Side-chain replacements in a minibinder for a NusG-like protein

The target is a NusG-like N-terminal domain-containing protein from Alphaproteobacteria.

Target sequence: MLNWYVVKTKRLKEDFAKINLINQNFKVYSPIIKTIKKMGDKIIHLKKPLFPGYLFVQFDLNNSNWSKINNTLGVTSLLSISNTLSSVNLSDIDSLKAAEDENNFIIISKIQKPIMGRLYQILEGPFKGKQAKFKKKIDSKNVFLIVSLLGREINLNLPYNSIEPV

Starting binder: MNTYDIDDLVELYLEFLEERREEGKISKDLKDNFKDYLDYLEKDLGVKKEKYDADELYKEVKEAV

This is the structural model for those sequences.
Amino acid sequence: MLNWYVVKTKRLKEDFAKINLINQNFKVYSPIIKTIKKMGDKIIHLKKPLFPGYLFVQFDLNNSNWSKINNTLGVTSLLSISNTLSSVNLSDIDSLKAAEDENNFIIISKIQKPIMGRLYQILEGPFKGKQAKFKKKIDSKNVFLIVSLLGREINLNLPYNSIEPV
Amino acid sequence: MNTYDIDDLVELYLEFLEERREEGKISKDLKDNFKDYLDYLEKDLGVKKEKYDADELYKEVKEAV
Repeated sequence: MLNWYVVKTKRLKEDFAKINLINQNFKVYSPIIKTIKKMGDKIIHLKKPLFPGYLFVQFDLNNSNWSKINNTLGVTSLLSISNTLSSVNLSDIDSLKAAEDENNFIIISKIQKPIMGRLYQILEGPFKGKQAKFKKKIDSKNVFLIVSLLGREINLNLPYNSIEPV
Repeated sequence: MNTYDIDDLVELYLEFLEERREEGKISKDLKDNFKDYLDYLEKDLGVKKEKYDADELYKEVKEAV
């Protein structure tokens, strides 16, 4: 079954890792946002990874081809928690892609859903420093969380030791 | 002292380099490209040198390219 998995890259090497993974015939998604920054006397637009130091790769876990990802240039590792690869729901990936403009930049106003639940702060990973809402307990060591990123709900499986209550 | 996010300055440098590459103005010497970037920051954008650490920025841009 095809799933989207989280890949940790070296900082500022997200595009380099993406190109190398694509050259190995992986399907890669690295969402990009334009932000507005005041630089001196000017207002400029910067293109940034929506998730600095991370990108997503689609593969079937039953296919041995994915074993090459950790040795790809620009890739630090597949993200795993408690020996389980960290994945992102296909619907969340599709929602991000649907929120892109003609130039494949994320448009924040197209990503809004209210979420409810107790707040936690994420201590590590692509969402480090972000707040997430508890959704459900998966098992004794892992929880299912909803992160509101720029108004969009993204579902995460994280261990209890990577989060703390707000 | 520093009023700009170092990562923002590095991202802007990467966009600056891409524009200069398209214009055929990119140098093989990293220091020359960086000097051009510092001039761009001050003269084109008005970013004053006391608002960032140029030595730290150079180390970061070397790592990024």

Every structure and effect described here is a computational prediction about the interface, not a measurement.

In the starting binder, our first parent, E15 in helix 1 hydrogen-bonds to the backbone of target K47. Is E15W predicted to favour binding or disfavour it?

Result: Disfavour it. The mutant cannot be placed reliably on the target, so there are no new contacts to inspect. A bulky indole may be a poor substitute for a flexible polar side chain that reaches to a strand's backbone.

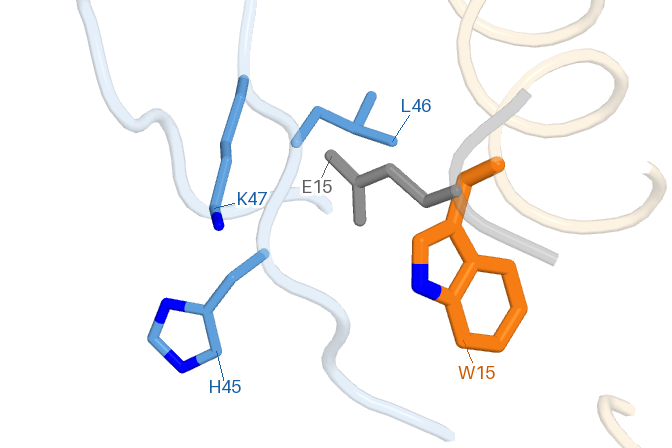
E15W beside target H45, L46 and K47, with the old side chain in gray, the new one in orange and target residues in blue. In every panel, a dashed line is a polar contact in that particular model; the text goes by what most predictions agree on, which may be fewer bonds.

Binder D8, also in helix 1, forms salt bridges with target K37 and K48 and rests against K37 and L46. Would we expect D8E to help or hurt the interaction?

Result: Hurt. Again, no dependable bound arrangement emerges. The charge is unchanged, so the extra methylene probably carries the carboxylate out of position between the lysines.

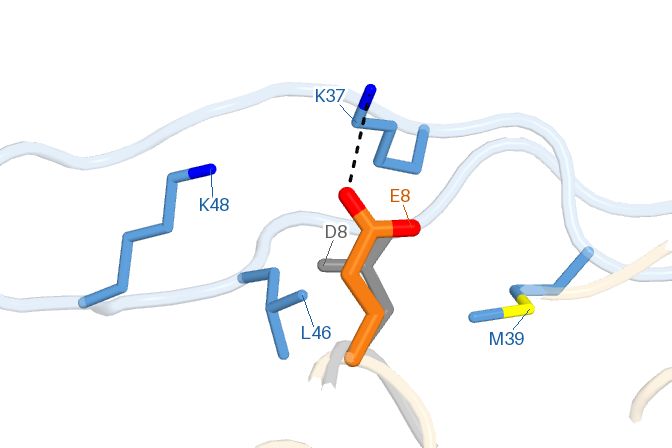
D8E with target K37, M39, L46 and K48.

Return to binder E15 and its hydrogen bond to the backbone of target K47. Is predicted binding impaired by E15Q?

Result: Not at all; it's enhanced, and this mutant becomes the parent. Q15 hydrogen-bonds to the backbone of both H45 and K47 on the target and lies against L46 and K47, although binder E60 loses its salt bridge to target R11. Glutamine keeps glutamate's reach, but its amide can donate hydrogen bonds as well as accept them, which likely suits the exposed edge of a strand.

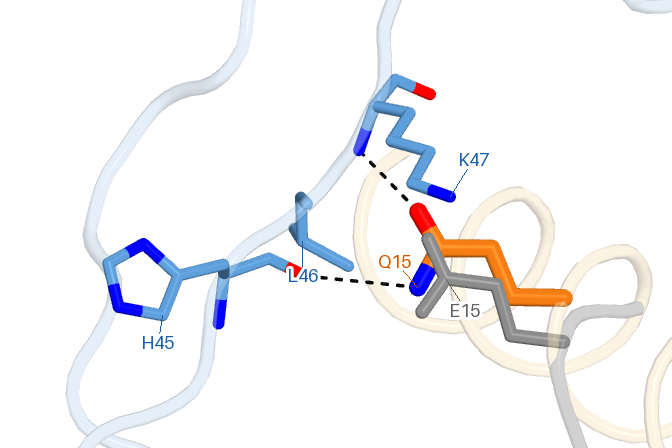
E15Q with target H45, L46 and K47.

In helix 2, binder L45 touches target K42 and makes a backbone-to-backbone hydrogen bond with D41. Does L45F favour modelled binding or disfavour it?

Result: Disfavours it, so leucine stays. F45 keeps the backbone bond and touches target M39 and I44 as well as K42. Elsewhere, binder L12 gains contact with target M39 and binder D44 bonds to target K42, while binder E11 loses touch with target L12. These contacts don't explain the decline, a reminder that touching more need not mean fitting better.

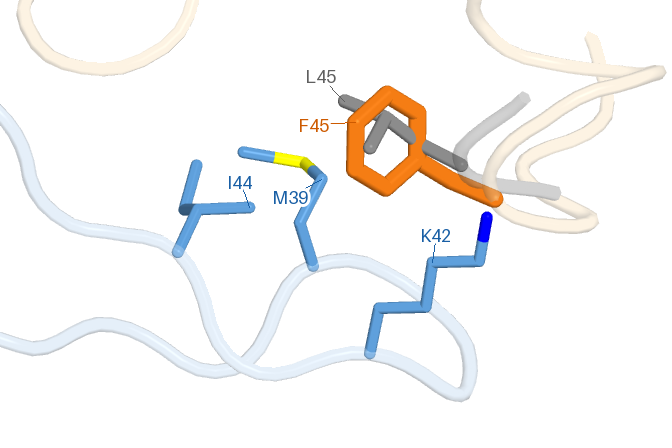
L45F with target M39, K42 and I44.

Binder E11, in helix 1, lies against target L12 and K48, close to the like charge of target E14. Would E11Y help or hurt predicted binding?

Result: Help, by a large margin, and we have a new parent. Y11 contacts target L12, E14, K48 and P49 and hydrogen-bonds to E14. The likely explanation is that a repulsion has become a hydrogen bond, while the ring covers nonpolar surface. Around it, binder D7 meets target L12, binder L12 meets target M39, and the bridge from binder E60 to target R11 returns. Binder D8 no longer rests against target K37, and binder V65 loses a backbone bond to target K13.

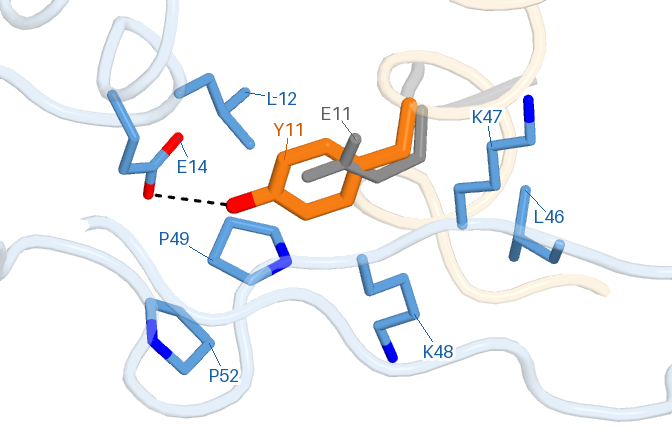
E11Y with target residues including L12, E14, K48 and P49.

Now take Y11L, G46N, E63L and A64L together. Binder Y11 has the contacts just described, and G46, in a loop, only grazes target G40 and D41. In helix 3, the backbone of E63 hydrogen-bonds to target K13, and A64 brushes target L12 and K13. Is computed binding impaired by this set?

Result: Yes, impaired, and the parent stands. N46 gains a hydrogen bond to target D41, L63 keeps the backbone bond, and L64 settles against target L12 and K13. L11, however, touches only target L12 and K48, giving up E14 and P49. That loss is a reasonable suspect, but this mutant alone cannot assign the blame.

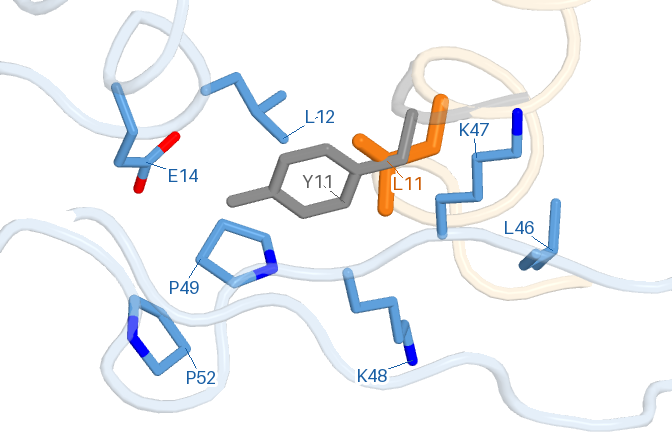
Y11L, one replacement of the set, with target residues including L12, E14, K48 and P49.

Suppose we change only binder Y11, which spans target L12, E14, K48 and P49. Is Y11L by itself predicted to favour binding or disfavour it?

Result: Disfavour it, so tyrosine stays. Leucine again reaches only target L12 and K48, and binder L12 loses contact with target M39. Leucine is just as uncharged as tyrosine, so avoiding repulsion from E14 seems to be only part of tyrosine's advantage. Its ring and hydroxyl probably supply the rest.

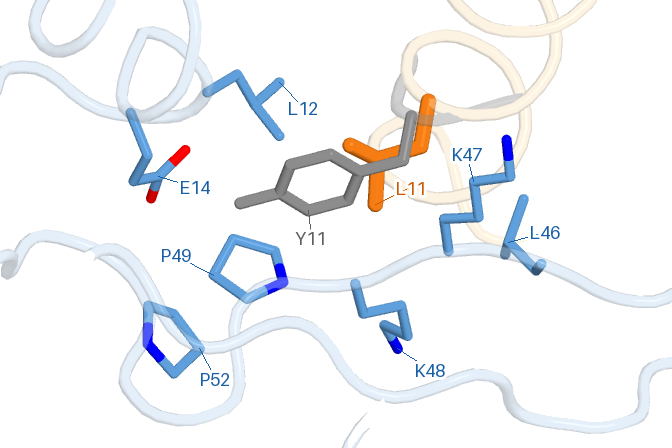
Y11L with target residues including L12, E14, K48 and P49.

Consider Y11E, Q15A, V47A and E60D in one mutant. Binder Y11 hydrogen-bonds to target E14, Q15 bonds to the backbone of target H45 and K47, V47 in a loop touches target M39, and E60 in helix 3 pairs with target R11. Would the combination be expected to help or hurt?

Result: Hurt, severely, and it is dropped. No trustworthy complex is predicted. Plausibly, returning an acid to E14's neighbourhood and removing the amide at position 15 undo both earlier gains, though the shortened side chains at 47 and 60 may contribute too.

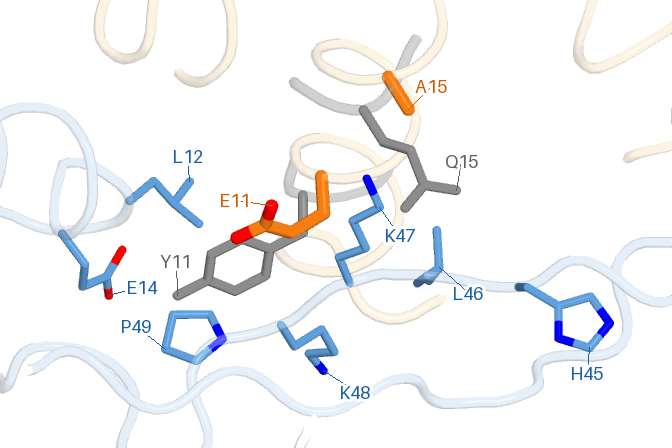
Y11E and Q15A with target residues including L12, E14, H45, K47, K48 and P49.

Binder D32, in helix 2, has no lasting contact with the target. Is predicted binding impaired by D32E?

Result: No, it's preserved, and the parent is retained. E32 makes no steady contact either. The swap that was costly at position 8 seems harmless here, presumably because there is no partner to line up with.

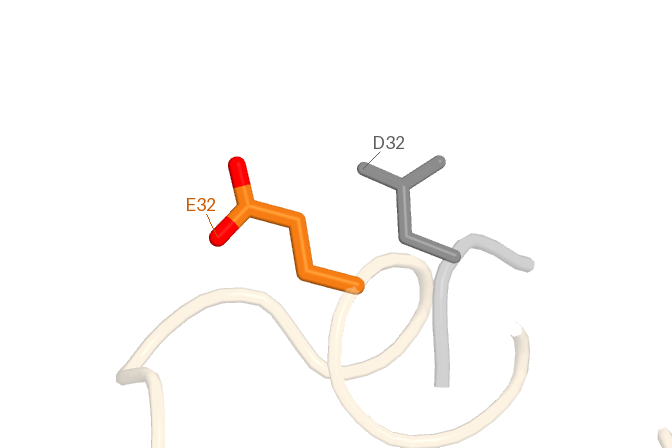
D32E, with no target residue near enough to be shown.

Binder E60 forms a salt bridge with target R11. Does E60L favour binding in the model or disfavour it?

Result: Neither, it seems, so E60 stays for now. L60 gives up the bridge and leans on target L12. Near the binder's N-terminus, T3 gains a backbone bond to target K37 as Y4 loses its bond to target G40. Either the bridge is worth little or the new contacts make up for it.

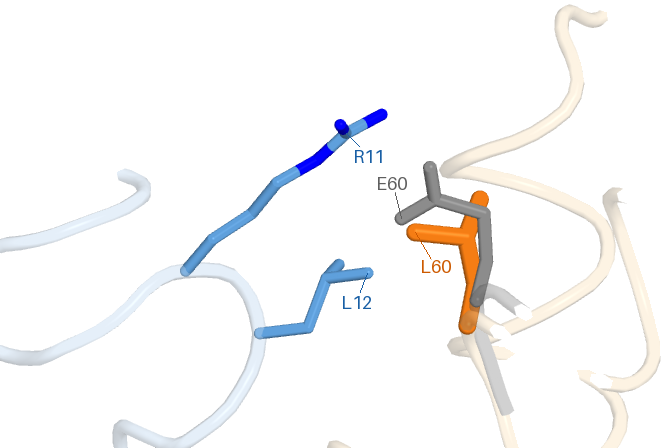
E60L with target R11 and L12.

The binder's own L12, in helix 1, sits on a hydrophobic patch formed by target M39, I44 and L46. Would L12F help or hurt the predicted interaction?

Result: Neither, really, and it is not carried forward. F12 touches the same residues. Binder Y4 again loses its bond to target G40 but now touches K38, while binder T3 bonds to target K37. The patch appears to have room for a ring without rewarding bulk alone.

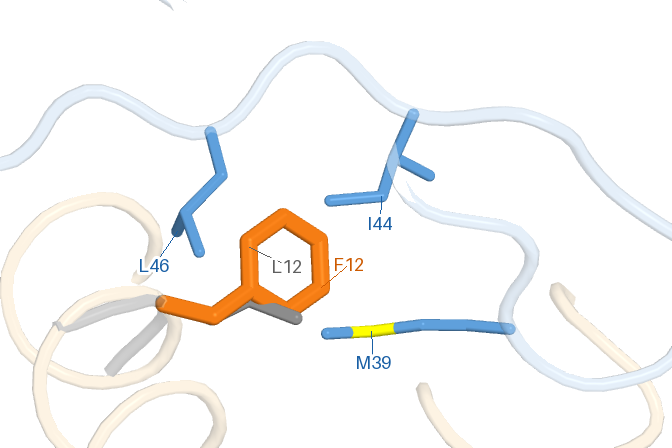
Binder L12F with target M39, I44 and L46.

Go back to binder D8, which bridges target K37 and K48 and touches L46. Is modelled binding impaired by D8A?

Result: Yes, impaired, and aspartate is kept. A8 loses the salt bridges and scarcely reaches target K37 and L46. Taken with D8E, this suggests that the site needs both a negative charge and aspartate's short reach.

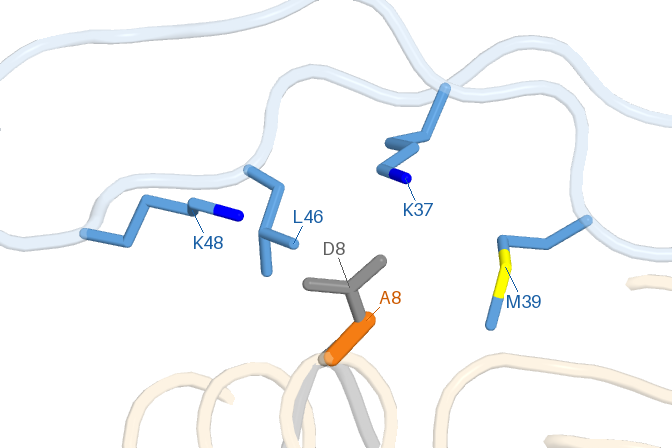
D8A with target K37, M39, L46 and K48.

Near the end of helix 3, binder A64 makes only glancing contact with target L12 and K13. Is A64N predicted to favour binding or disfavour it?

Result: Neither, it seems; the parent is unchanged. N64 rests against target K13 but forms no new hydrogen bond, so its amide probably has little to offer here.

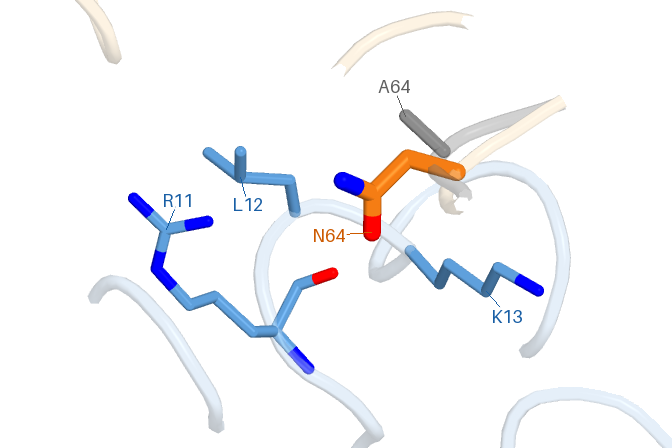
A64N with target R11, L12 and K13.

What about a nonpolar replacement for the same alanine, with its light touch on target L12 and K13? Would we expect A64V to help or hurt?

Result: Neither, really, and alanine remains. V64 makes fuller contact with both residues to no clear benefit. With polar and nonpolar replacements faring alike, this looks like a tolerant spot on the rim of the interface.

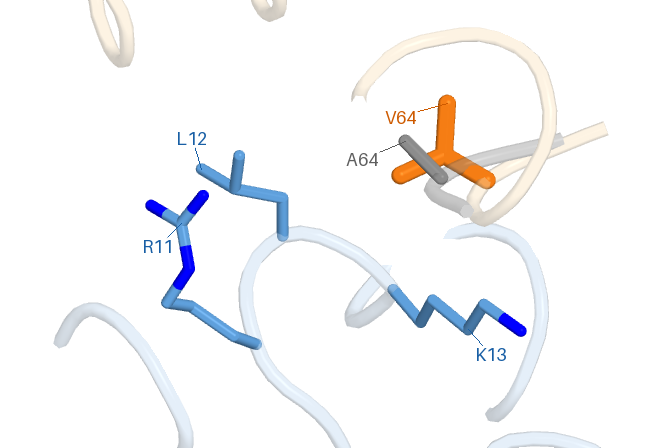
A64V with target R11, L12 and K13.

The next mutant combines L12Y, L17A, K51E and E60V. Binder L12 lies on target M39, I44 and L46, and binder E60 pairs with target R11. Neither L17 in helix 1 nor K51 in a loop touches the target consistently. Is predicted binding impaired by these replacements?

Result: Not at all; it's enhanced, and all four pass into the new parent. Y12 covers the same patch, A17 and E51 have no steady target contact, and V60 loses the salt bridge and only skims target R11 and L12. The contacts don't account for the gain. K51E and E60V cancel in net charge, and none of the four is tested alone, so none can take the credit.

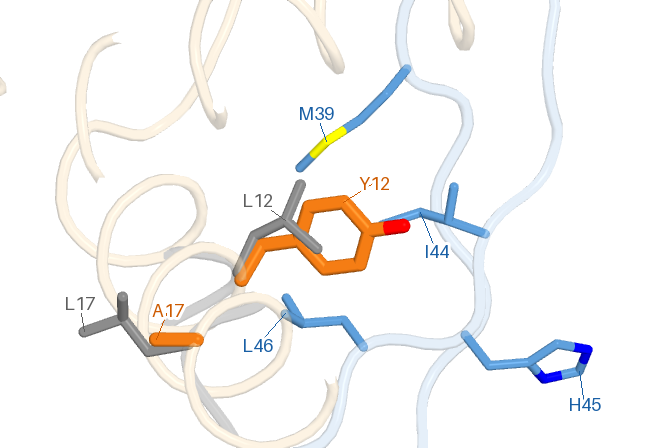
Binder L12Y and L17A with target M39, I44, H45 and L46.

Binder K35, in helix 2, has no regular partner on the target. Does K35R favour computed binding or disfavour it?

Result: Neither, it seems, and lysine stays. R35 keeps the positive charge and also finds no partner, which probably explains the indifference.

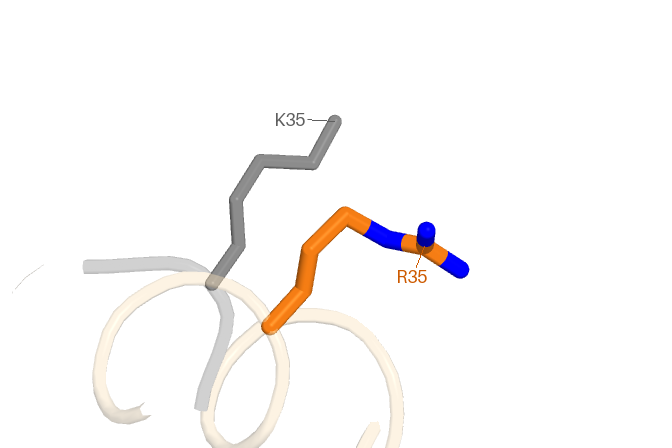
K35R, with no target residue close enough to appear.

Now combine D7E, Y12F, L45F and V60E. In helix 1, binder D7 forms a salt bridge with target R11 and touches target L12, and binder Y12 covers target M39, I44 and L46. Binder L45 touches target K42 and I44 and bonds through its backbone to D41, while V60 skims target R11 and L12. Would this set help or hurt predicted binding?

Result: Hurt, so the parent stands. Yet E7 keeps its bridge, F12 keeps the patch, F45 adds contact with target M39, and E60 restores a bridge to target R11. The contacts offer no clear cause. L45F is a suspect because it was unfavourable alone, but the other replacements cannot be cleared.

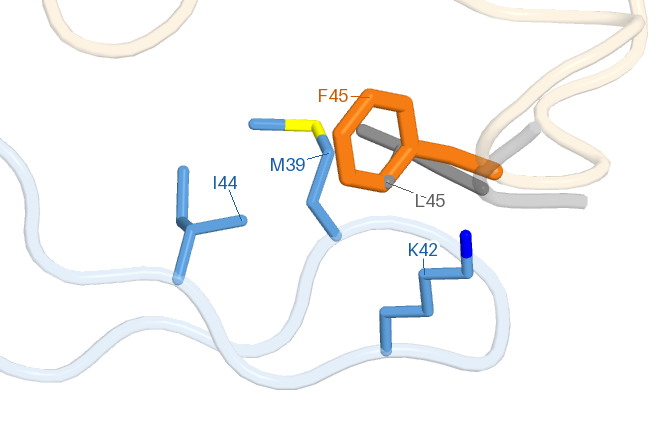
L45F, one replacement of the set, with target M39, K42 and I44.

The best design overall carries E11Y, L12Y, E15Q, L17A, K51E and E60V. Its interface is modelled with confidence, and it is predicted to bind far better than the starting binder.

Final binder: MNTYDIDDLVYYYLQFAEERREEGKISKDLKDNFKDYLDYLEKDLGVKKEEYDADELYKVVKEAV

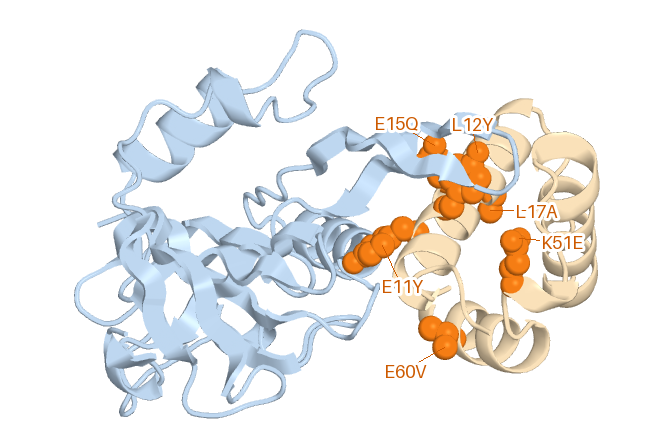
The whole final complex, with the target in pale blue, the binder in pale orange and the side chains that differ from the start as orange spheres.

So what does this target want? The predictions favour an interface carried mainly by the binder's helix 1. They favour tyrosine at position 11, to lie across target L12, K48 and P49 and hydrogen-bond to E14. Position 15 does best with glutamine, whose amide meets the backbone of target H45 and K47, and position 8 with aspartate, which pairs with target K37 and K48. Position 12 accepts leucine or an aromatic ring over target M39, I44 and L46.

In support, binder D7 pairs with target R11, binder V10 touches target L12, and binder Y4, L9 and V47 gather around target M39, though none of these is tested alone. Binder L45 holds the turn at target D41 and K42. Positions 60 and 64 are tolerant, with no apparent need for a salt bridge from 60, and conservative swaps at 32 and 35 change little.

The predictions argue against an acid or leucine at 11, tryptophan or glutamate at 15, a longer or uncharged side chain at 8, and phenylalanine at 45. They favour side chains matched to their partners in length, charge and hydrogen bonding over those that simply add contact.